# Fitting a minibinder to an excisionase family protein

The surface this binder covers includes an exposed strand, a loop carrying a histidine, and an acidic helix followed by a tryptophan. It belongs to an excisionase family DNA-binding protein from Actinomycetes.

The target sequence: MTTYTAAIEVAKNDTLTTDQIDHIIDQLEDYHPSISTSPRGWLAARITLPGETLAQATKTAITLIEAAYGAPAITCEIMTETEADAREGWDTIPELISVSEAAELLGITRQAVTLRIQNHTLPATKIGNGWAIPRAALNLDN

The starting minibinder, 92 residues long: MKRELRRNEEMKKINEFAGIPQIIYFSKKYLEALLEFFEVVELFEKGKISFKDVEEDYEIYRDFFKKNQDARKILFSLFKKAKEEYEKRKKQ

Folding the sequences together gives this model.
């Protein structure tokens, strides 16, 4: 099962209200949607979805977007997430774990993990009130 | 409502700053996260935080947005603007 990003324009050029936009986003919420209007005025959406093949993912994405807008798709750009990231030159996002998960894996307290983060001996990035830690940074393979 | 008009105006500001001509609509959660990072970039430009602080926050928001390529592109454009300013300051 592979993850795909699909961008689709439909044959509809209406101006949507805020409530209509929010409704479409809610309909597609499991697929991490964004919606927009293309330069030629067509309503458009981007979603992320799983598929066993590109062809299967394409059919699913078209079905979802056509249902959300009530209009037939006229364009589709779809590729794997990996290919999309590579085209942009983005690094692969590493597996990230919490302070609690890191403490469990290392066999130390949460306070000890936090101290390593504060002293810059364990790489981490702040998410809200907590920390995201690359699992690889724990060096468990040693 | 007044809050919803403000939401559209704020997304427009982000798009203009990032050089993106099209307004793209996201969930409230995604919009709020984009505004948070936009503020981080503004604080850096004002000299209130270091570029290292921007880099650390960028990594978090990359992970947060990993499932939507439009959001990741906006995030990258905001980061690129901060990086260009950082590189400019280093040459002075």
């Amino acid at each position: 099962m592979t993850t795909y990003t699909a961008a689709i324009e439909v044959a509809k050029n209406d101006t949507l209200t805020t409530d209509q936009i929010d409704h479409i986003i809610d309909q597609l919420e499991d697929y991490h949607p964004s919606i927009s209007t293309s330069p030629r005025g067509w309503l458009a959406a981007r979603i992320t979805l799983p598929g066993e093949t590109l062809a299967q993912a394409t059919k699913t994405a078209i079905t979802l977007i056509e249902a959300a807008y009530g209009a037939p798709a006229i364009t589709c750009e779809i590729m794997t997430e990996t290919e999309a990231d590579a085209r942009e030159g983005w690094d692969t996002i590493p597996e990230l774990i919490s302070v609690s998960e890191a403490a469990e894996l290392l066999g130390i307290t949460r306070q000890a993990v936090t101290l390593r983060i504060q002293n810059h001996t364990l790489p981490a990035t702040k998410i809200g009130n907590g920390w995201a830690i690359p699992r690889a940074a724990l060096n468990l393979d040693n | 409502m007044k809050r919803e008009l403000r939401r559209n105006e704020e997304m427009k500001k982000i798009n203009e700053f990032a050089g993106i001509p099209q307004i793209i609509y996201f969930s409230k959660k995604y919009l709020e996260a984009l505004l948070e990072f936009f503020e981080v970039v503004e604080l850096f430009e004002k000299g209130k935080i270091s570029f290292k602080d921007v880099e650390e926050d960028y990594e978090i928001y990359r992970d947060f947005f990993k499932k939507n390529q439009d959001a990741r592109k906006i995030l990258f454009s905001l980061f690129k603007k901060a990086k260009e300013e950082y590189e400019k300051r280093k040459k002075q």

All structures and binding effects here come from computation, not from measurement.

At the start, binder Tyr25 pairs backbone to backbone with target Ile35, while binder helix 4 and the loop before it reach from target His32 across to Trp90. Each variant is made from the best design so far and compared with it. Swaps always name binder residues.

## Helix 4 and the binder's loops

Would Arg72→Lys make this binder better or worse? Better, the prediction says, and the swap is kept. At this helix 4 position, both side chains form a salt bridge with target Asp85 and rest against target Trp90. Lysine's smaller charged tip may fit more easily, but the contacts themselves do not explain the gain.

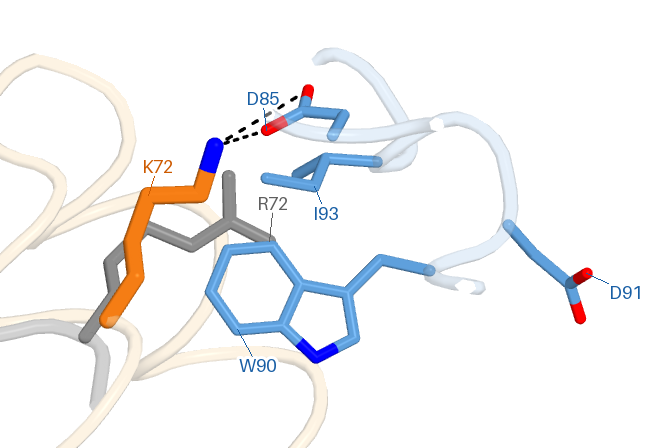
Arg72→Lys, with the old side chain in gray, the new one in orange, and target residues including Asp85 and Trp90 in blue. The close-ups each come from a single predicted structure, whose polar contacts are dashed; the description keeps to bonds found in a majority of the models.

How should we rate Lys67→His: better, worse or equivalent? It is computed to be a better binder, and it is carried forward. Lysine in this loop touches target His32 and hydrogen-bonds through its backbone to target Thr48. Histidine does the same, but also packs against Thr48 and hydrogen-bonds to target Glu81. Elsewhere, binder Tyr30 gains a hydrogen bond to His32. A compact polar ring plausibly suits a site that offers both packing and hydrogen bonding.

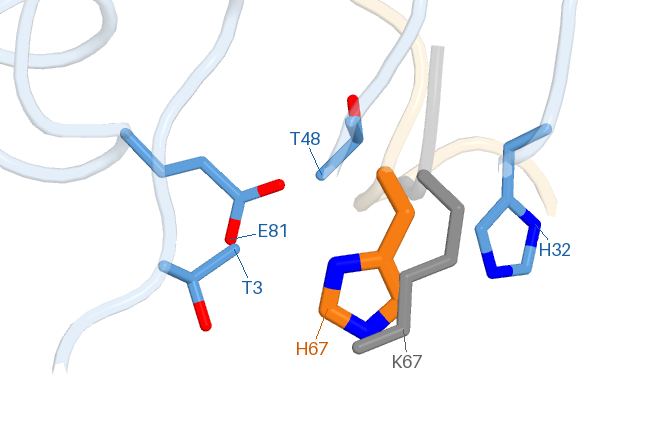
Lys67→His among target Thr3, His32, Thr48 and Glu81.

Suppose we introduce Ile23→Glu. What happens to binding? Little change is predicted, and the swap is not kept. The loop isoleucine only grazes target Ile35 and Ser36, and glutamate just brushes these and Thr37. So slight a contact probably leaves either chemistry with little to do.

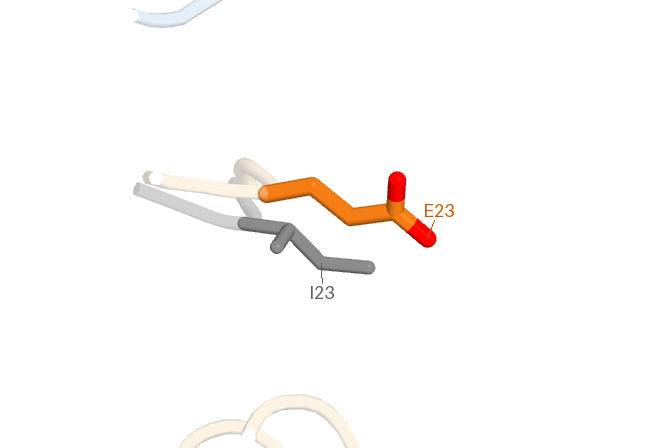
Ile23→Glu, with no target residue near enough to draw.

Which should bind more tightly, the Asn68→Leu variant or the best design so far? The prediction favors the best design so far by a wide margin. This loop asparagine hydrogen-bonds to target Ser34 and to the backbone of target His32. With leucine, the binder cannot be placed reliably. Leucine is similar in size but its side chain cannot hydrogen-bond, which suggests that the amide helps anchor the loop.

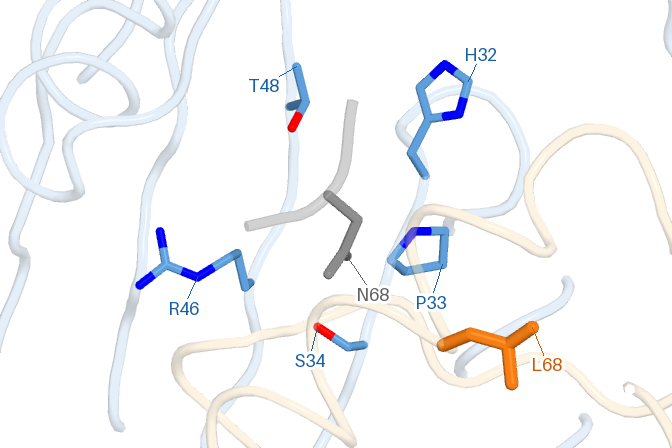
Asn68→Leu, overlaid on the earlier design's pose, near target His32, Ser34 and Arg46.

## Helix 3 and its surroundings

Would Asp57→Leu + Tyr61→Phe + Gln69→Glu + Lys72→Arg help or hurt? Predicted binding is worse, so the set is dropped. In helix 3, position 57 loses its hydrogen bond to target Thr125, and position 61 its packing against target Thr125 and Ile127. Binder Gln69 lies against target Thr5, Arg46 and Ala84 and hydrogen-bonds to Asp85, whereas glutamate keeps only the Arg46 contact. Binder Arg72 holds Asp85 but leaves target Trp90.

The binder also shifts, gaining links to target Glu88 but losing the bond from its Asn68 to target Ser34 and bringing its Lys73 near the positive Arg46. A negative charge beside Asp85 may be unwelcome, though no single swap can be blamed.

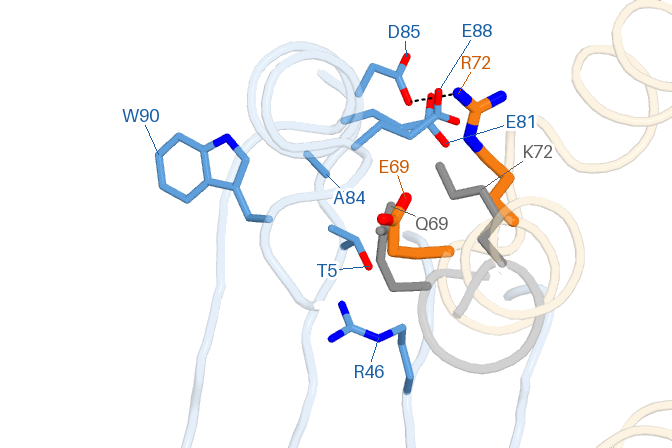
Gln69→Glu + Lys72→Arg, with target residues including Arg46, Asp85 and Trp90.

Is Glu4→Asp + Glu59→Arg + Arg62→Gln + Phe64→Trp a better binder, a worse one or an equivalent? It is modelled as worse and set aside. Position 4 loses its packing against target Thr18, as does position 64 against target Ile127. Binder Arg62 hydrogen-bonds to the backbone of target Asp91 and leans on Ile93, while glutamine scarcely reaches Asp91. Position 59 is marginal either way. The scattered losses may add up, but their shares are unknown.

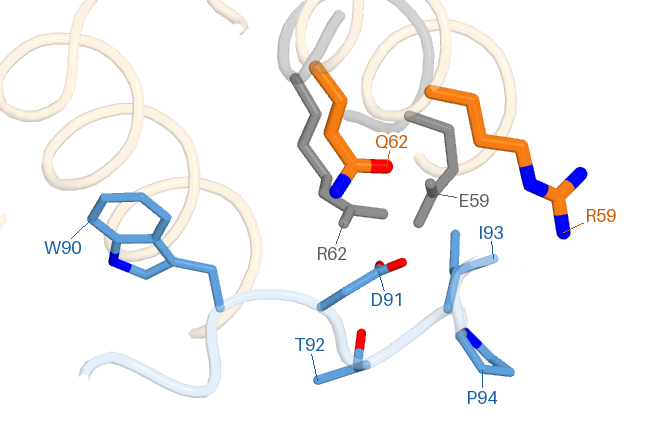
Arg62→Gln + Glu59→Arg beside the target stretch from Trp90 to Pro94.

What if the binder carries Asp53→Met? Computed binding hardly moves, and aspartate stays. Neither side chain at this helix 3 position has a lasting contact with the target. Binder Arg62 loses its hydrogen bond to target Asp91, a hint that this bond is dispensable.

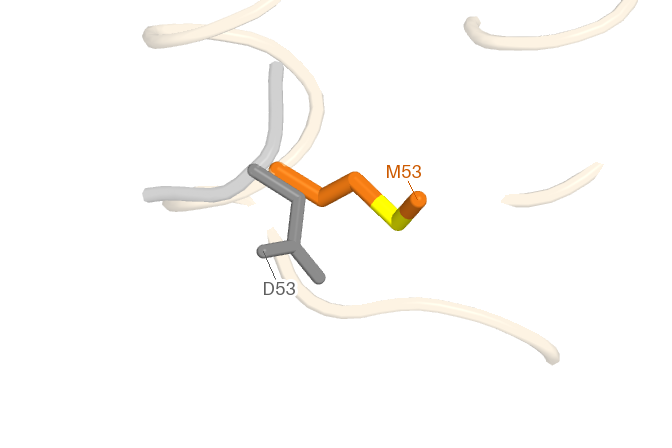
Asp53→Met, with no target residue within drawing distance.

Set Arg62→Met beside the best design so far: which binds more tightly? Neither, by prediction, so the swap is not adopted. Methionine trades arginine's contacts with target Asp91 and Ile93 for packing against Trp90. Meanwhile, binder Lys73 loses its salt bridge to target Glu88 and approaches target Arg46. The gain and the losses may cancel.

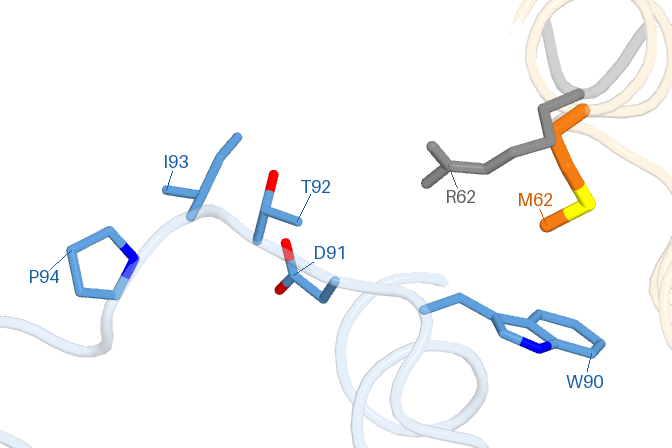
Arg62→Met, with target residues including Trp90, Asp91 and Ile93.

## The loop along the target strand

Would Ile24→Val strengthen binding or weaken it? Neither is expected, and isoleucine remains. Both side chains only skim target Ser34, Ile35 and Ser36, so trimming a carbon probably removes little useful packing.

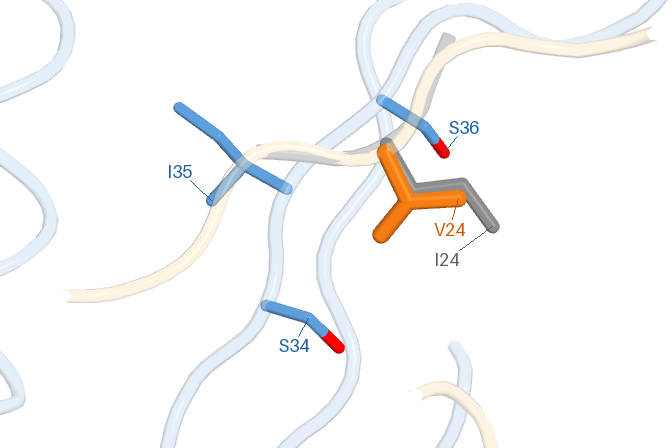
Ile24→Val alongside target Ser34, Ile35 and Ser36.

Does Ile23→Leu count as better, worse or equivalent? It is modelled as equivalent and is not kept. Leucine sits as lightly on target Ile35 and Ser36 as isoleucine does. With glutamate also tolerated, this side chain seems to contribute little to the interface.

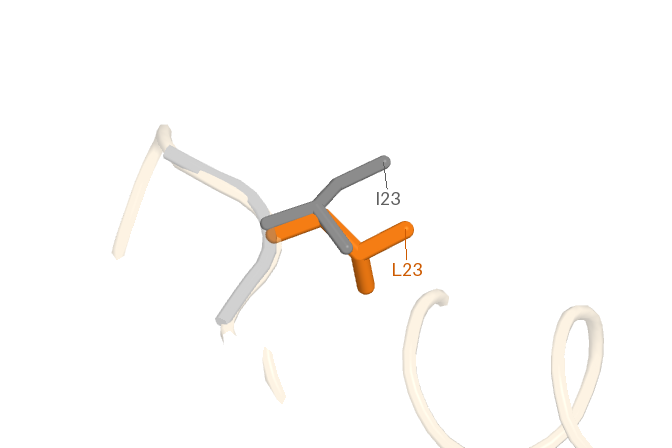
Ile23→Leu, with no target residue close enough to appear.

## Around the target's Arg46 and Trp90

Imagine making Glu4→Ser + Glu59→Leu + Tyr61→Glu + Gln69→Phe. What becomes of binding? It is predicted to stay about level, and the set is left behind. Binder Phe69 gives up glutamine's contacts with target Thr5 and Asp85 but lies against Arg46, Ala84, Glu88 and Trp90. Binder Ser4 still touches target Thr18 and adds a hydrogen bond to Asp22. Position 61 loses its packing, and position 59 its faint contacts.

The pose shifts too, and binder Asn68 loses its hydrogen bonds to target His32 and Ser34. New packing may compensate, a reminder that similar outcomes can hide different interfaces.

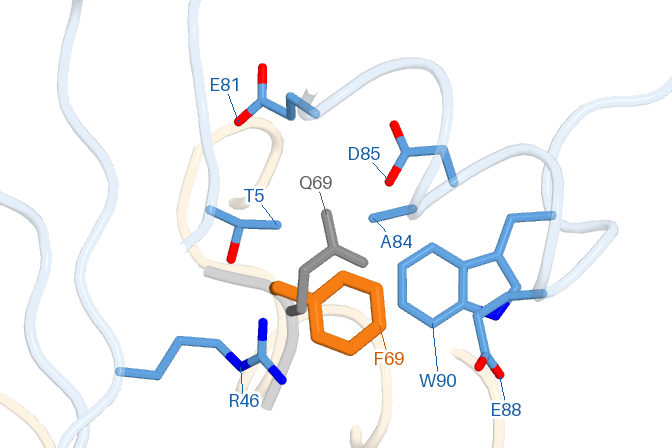
Gln69→Phe among target residues including Arg46, Ala84, Glu88 and Trp90.

Which holds the target more tightly, Asn15→Leu + Glu56→Gly + Arg62→Met + Lys66→Arg or the best design so far? The variant is predicted to, and all its swaps are carried forward. Binder Met62 gives up the hydrogen bond to target Asp91 but packs against both Trp90 and Ile93, a natural setting for a flexible nonpolar chain. Binder Arg66 brushes target Pro94 and Glu95 as well as lysine's neighbors, Glu81 and Ile93. Positions 15 and 56 have no stable target contact before or after. Since Arg62→Met alone makes little difference, the gain seems to need at least one of its companions.

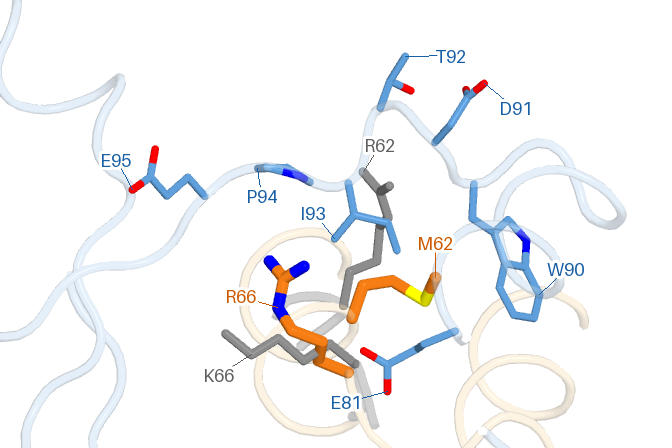
Arg62→Met + Lys66→Arg, with target residues including Trp90, Ile93, Pro94 and Glu95.

Would Asp57→Asn + Asn68→Arg + Gln69→Asn + Asp70→His leave the binder better or worse? Far worse in the computation, and the set is discarded. Binder Arg68 finds a salt bridge to target Glu29 and touches His32, but lacks asparagine's hydrogen bonds. The shorter binder Asn69 bonds to target Arg46 while losing Thr5, Ala84 and Asp85. Binder His70 keeps aspartate's bond to target Ser34 but not its salt bridge to Arg46. Position 57 stays out of steady contact. The likely cost is the disruption of a polar network that depends on both reach and charge.

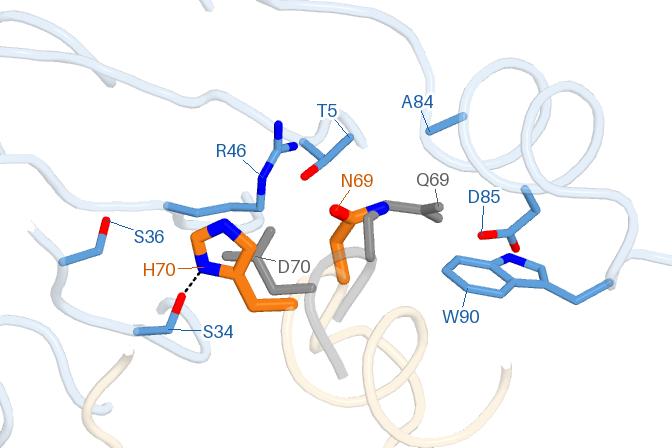
Gln69→Asn + Asp70→His, with target residues including Ser34, Arg46 and Asp85.

How does Lys73→Arg rate: better, worse or the same? Predicted binding is about the same, so lysine stays. In helix 4, lysine packs against target Glu88 and Trp90 and forms a salt bridge with the glutamate. Arginine retains only the Trp90 contact, suggesting that this salt bridge adds little.

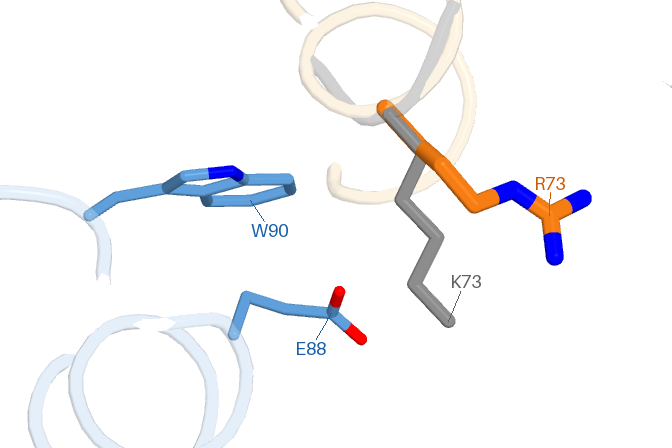
Lys73→Arg beside target Glu88 and Trp90.

Suppose Asp57→Ala + Met62→Leu + Asp63→Glu + Asn68→Thr go in together. What follows? Binding is expected to weaken greatly, and none is kept. Beforehand, binder Met62 rests on target Trp90 and Ile93, binder Asp63 on target Leu96, and binder Asn68 bonds to target His32 and Ser34, while position 57 has no regular partner. The variant has no trustworthy placement, so its contacts cannot be read. Losing Asn68 is a reasonable suspect, given the leucine result there, but the other swaps may contribute.

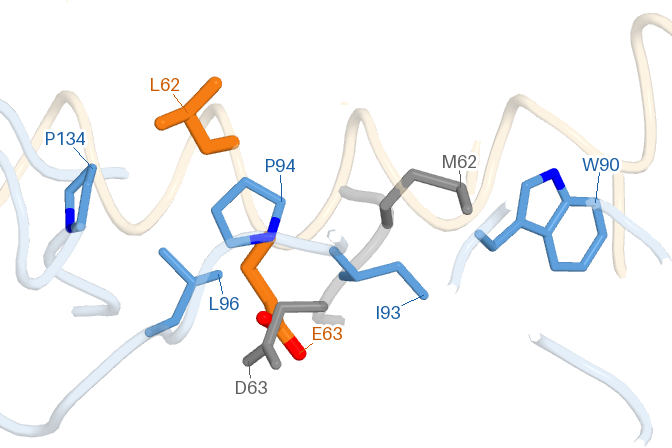
Met62→Leu + Asp63→Glu, overlaid on the earlier design's pose, near target Trp90, Ile93 and Leu96.

## Helix 1 and the target's Thr18

Between Asn8→His and the best design so far, which is the tighter binder? They are computed to be alike, and asparagine stays. Its hydrogen bond to target Thr18 gives way to histidine packing on the same residue, perhaps an even exchange.

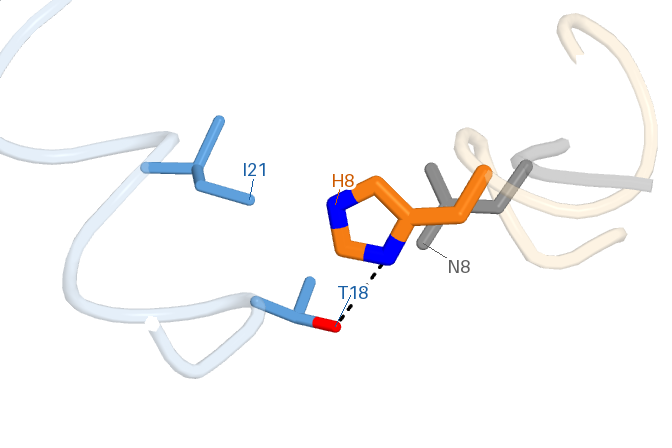
Asn8→His near target Thr18 and Ile21.

Would Glu4→Ser improve binding or impair it? Neither, according to the prediction, and it is not retained. Both side chains touch target Thr18. Serine removes a negative charge close to target Asp22, but that repulsion may be mild, as it often is where water can screen it.

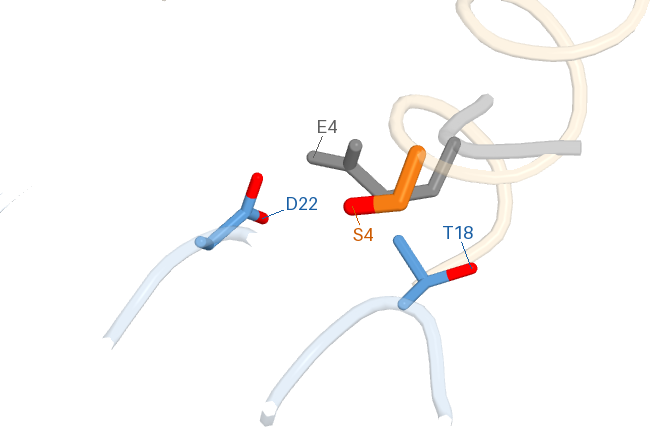
Glu4→Ser near target Thr18 and Asp22.

Is Asn8→Tyr better, worse or equivalent? Its modelled binding is equivalent, and the design is left unchanged. Tyrosine loses the hydrogen bond to target Thr18 and finds no steady partner, while binder Gln22 gains contact with target Ser38. Together with the histidine result, this suggests that the bond is optional.

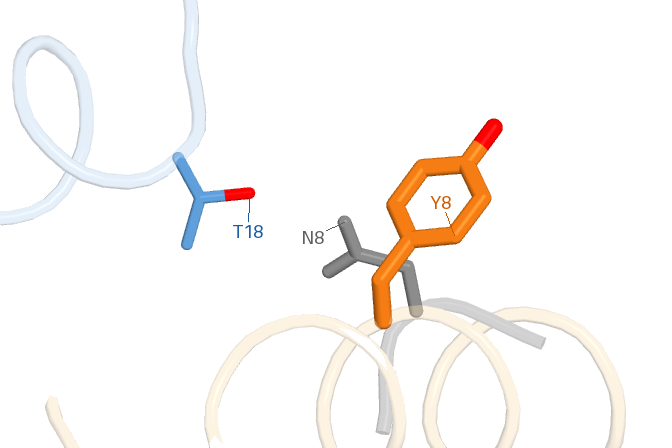
Asn8→Tyr beside target Thr18.

## The whole interface

The best design overall carries Asn15→Leu + Glu56→Gly + Arg62→Met + Lys66→Arg + Lys67→His + Arg72→Lys. It is predicted to bind far better than the starting design, and its interface is modelled with confidence.

Its sequence: MKRELRRNEEMKKILEFAGIPQIIYFSKKYLEALLEFFEVVELFEKGKISFKDVEGDYEIYMDFFRHNQDAKKILFSLFKKAKEEYEKRKKQ

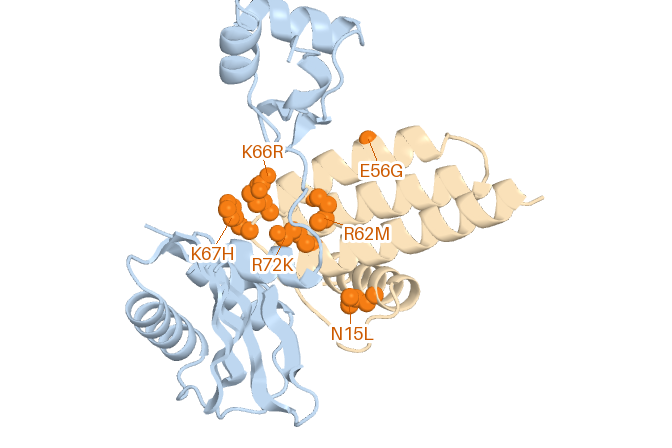
The final complex, with the target in pale blue, the binder in pale orange, and side chains that differ from the start as orange spheres.

What, then, does this target want from a binder? The predictions favor a closely fitted polar core at binder positions 67 to 70. That means histidine at 67 against target His32, Thr48 and Glu81, and asparagine at 68 bonding to His32 and Ser34. Glutamine at 69 reaches target Asp85 and aspartate at 70 pairs with target Arg46, though these positions are tested only in combinations, and one with phenylalanine at 69 is tolerated.

Around target Trp90, the favored design offers nonpolar surface from binder Met62, Phe76 and the stems of Lys72 and Lys73. Lysine is preferred to arginine at 72, opposite target Asp85, while either serves at 73. Binder Tyr25 and Phe26 line the target strand and, like Phe76, are never varied. Positions 4, 8, 23, 24 and 53 accept the single swaps tried without predicted benefit. Above all, the predictions warn against replacing Asn68, and against sets of swaps that strip away packing or polar partners with too little in return.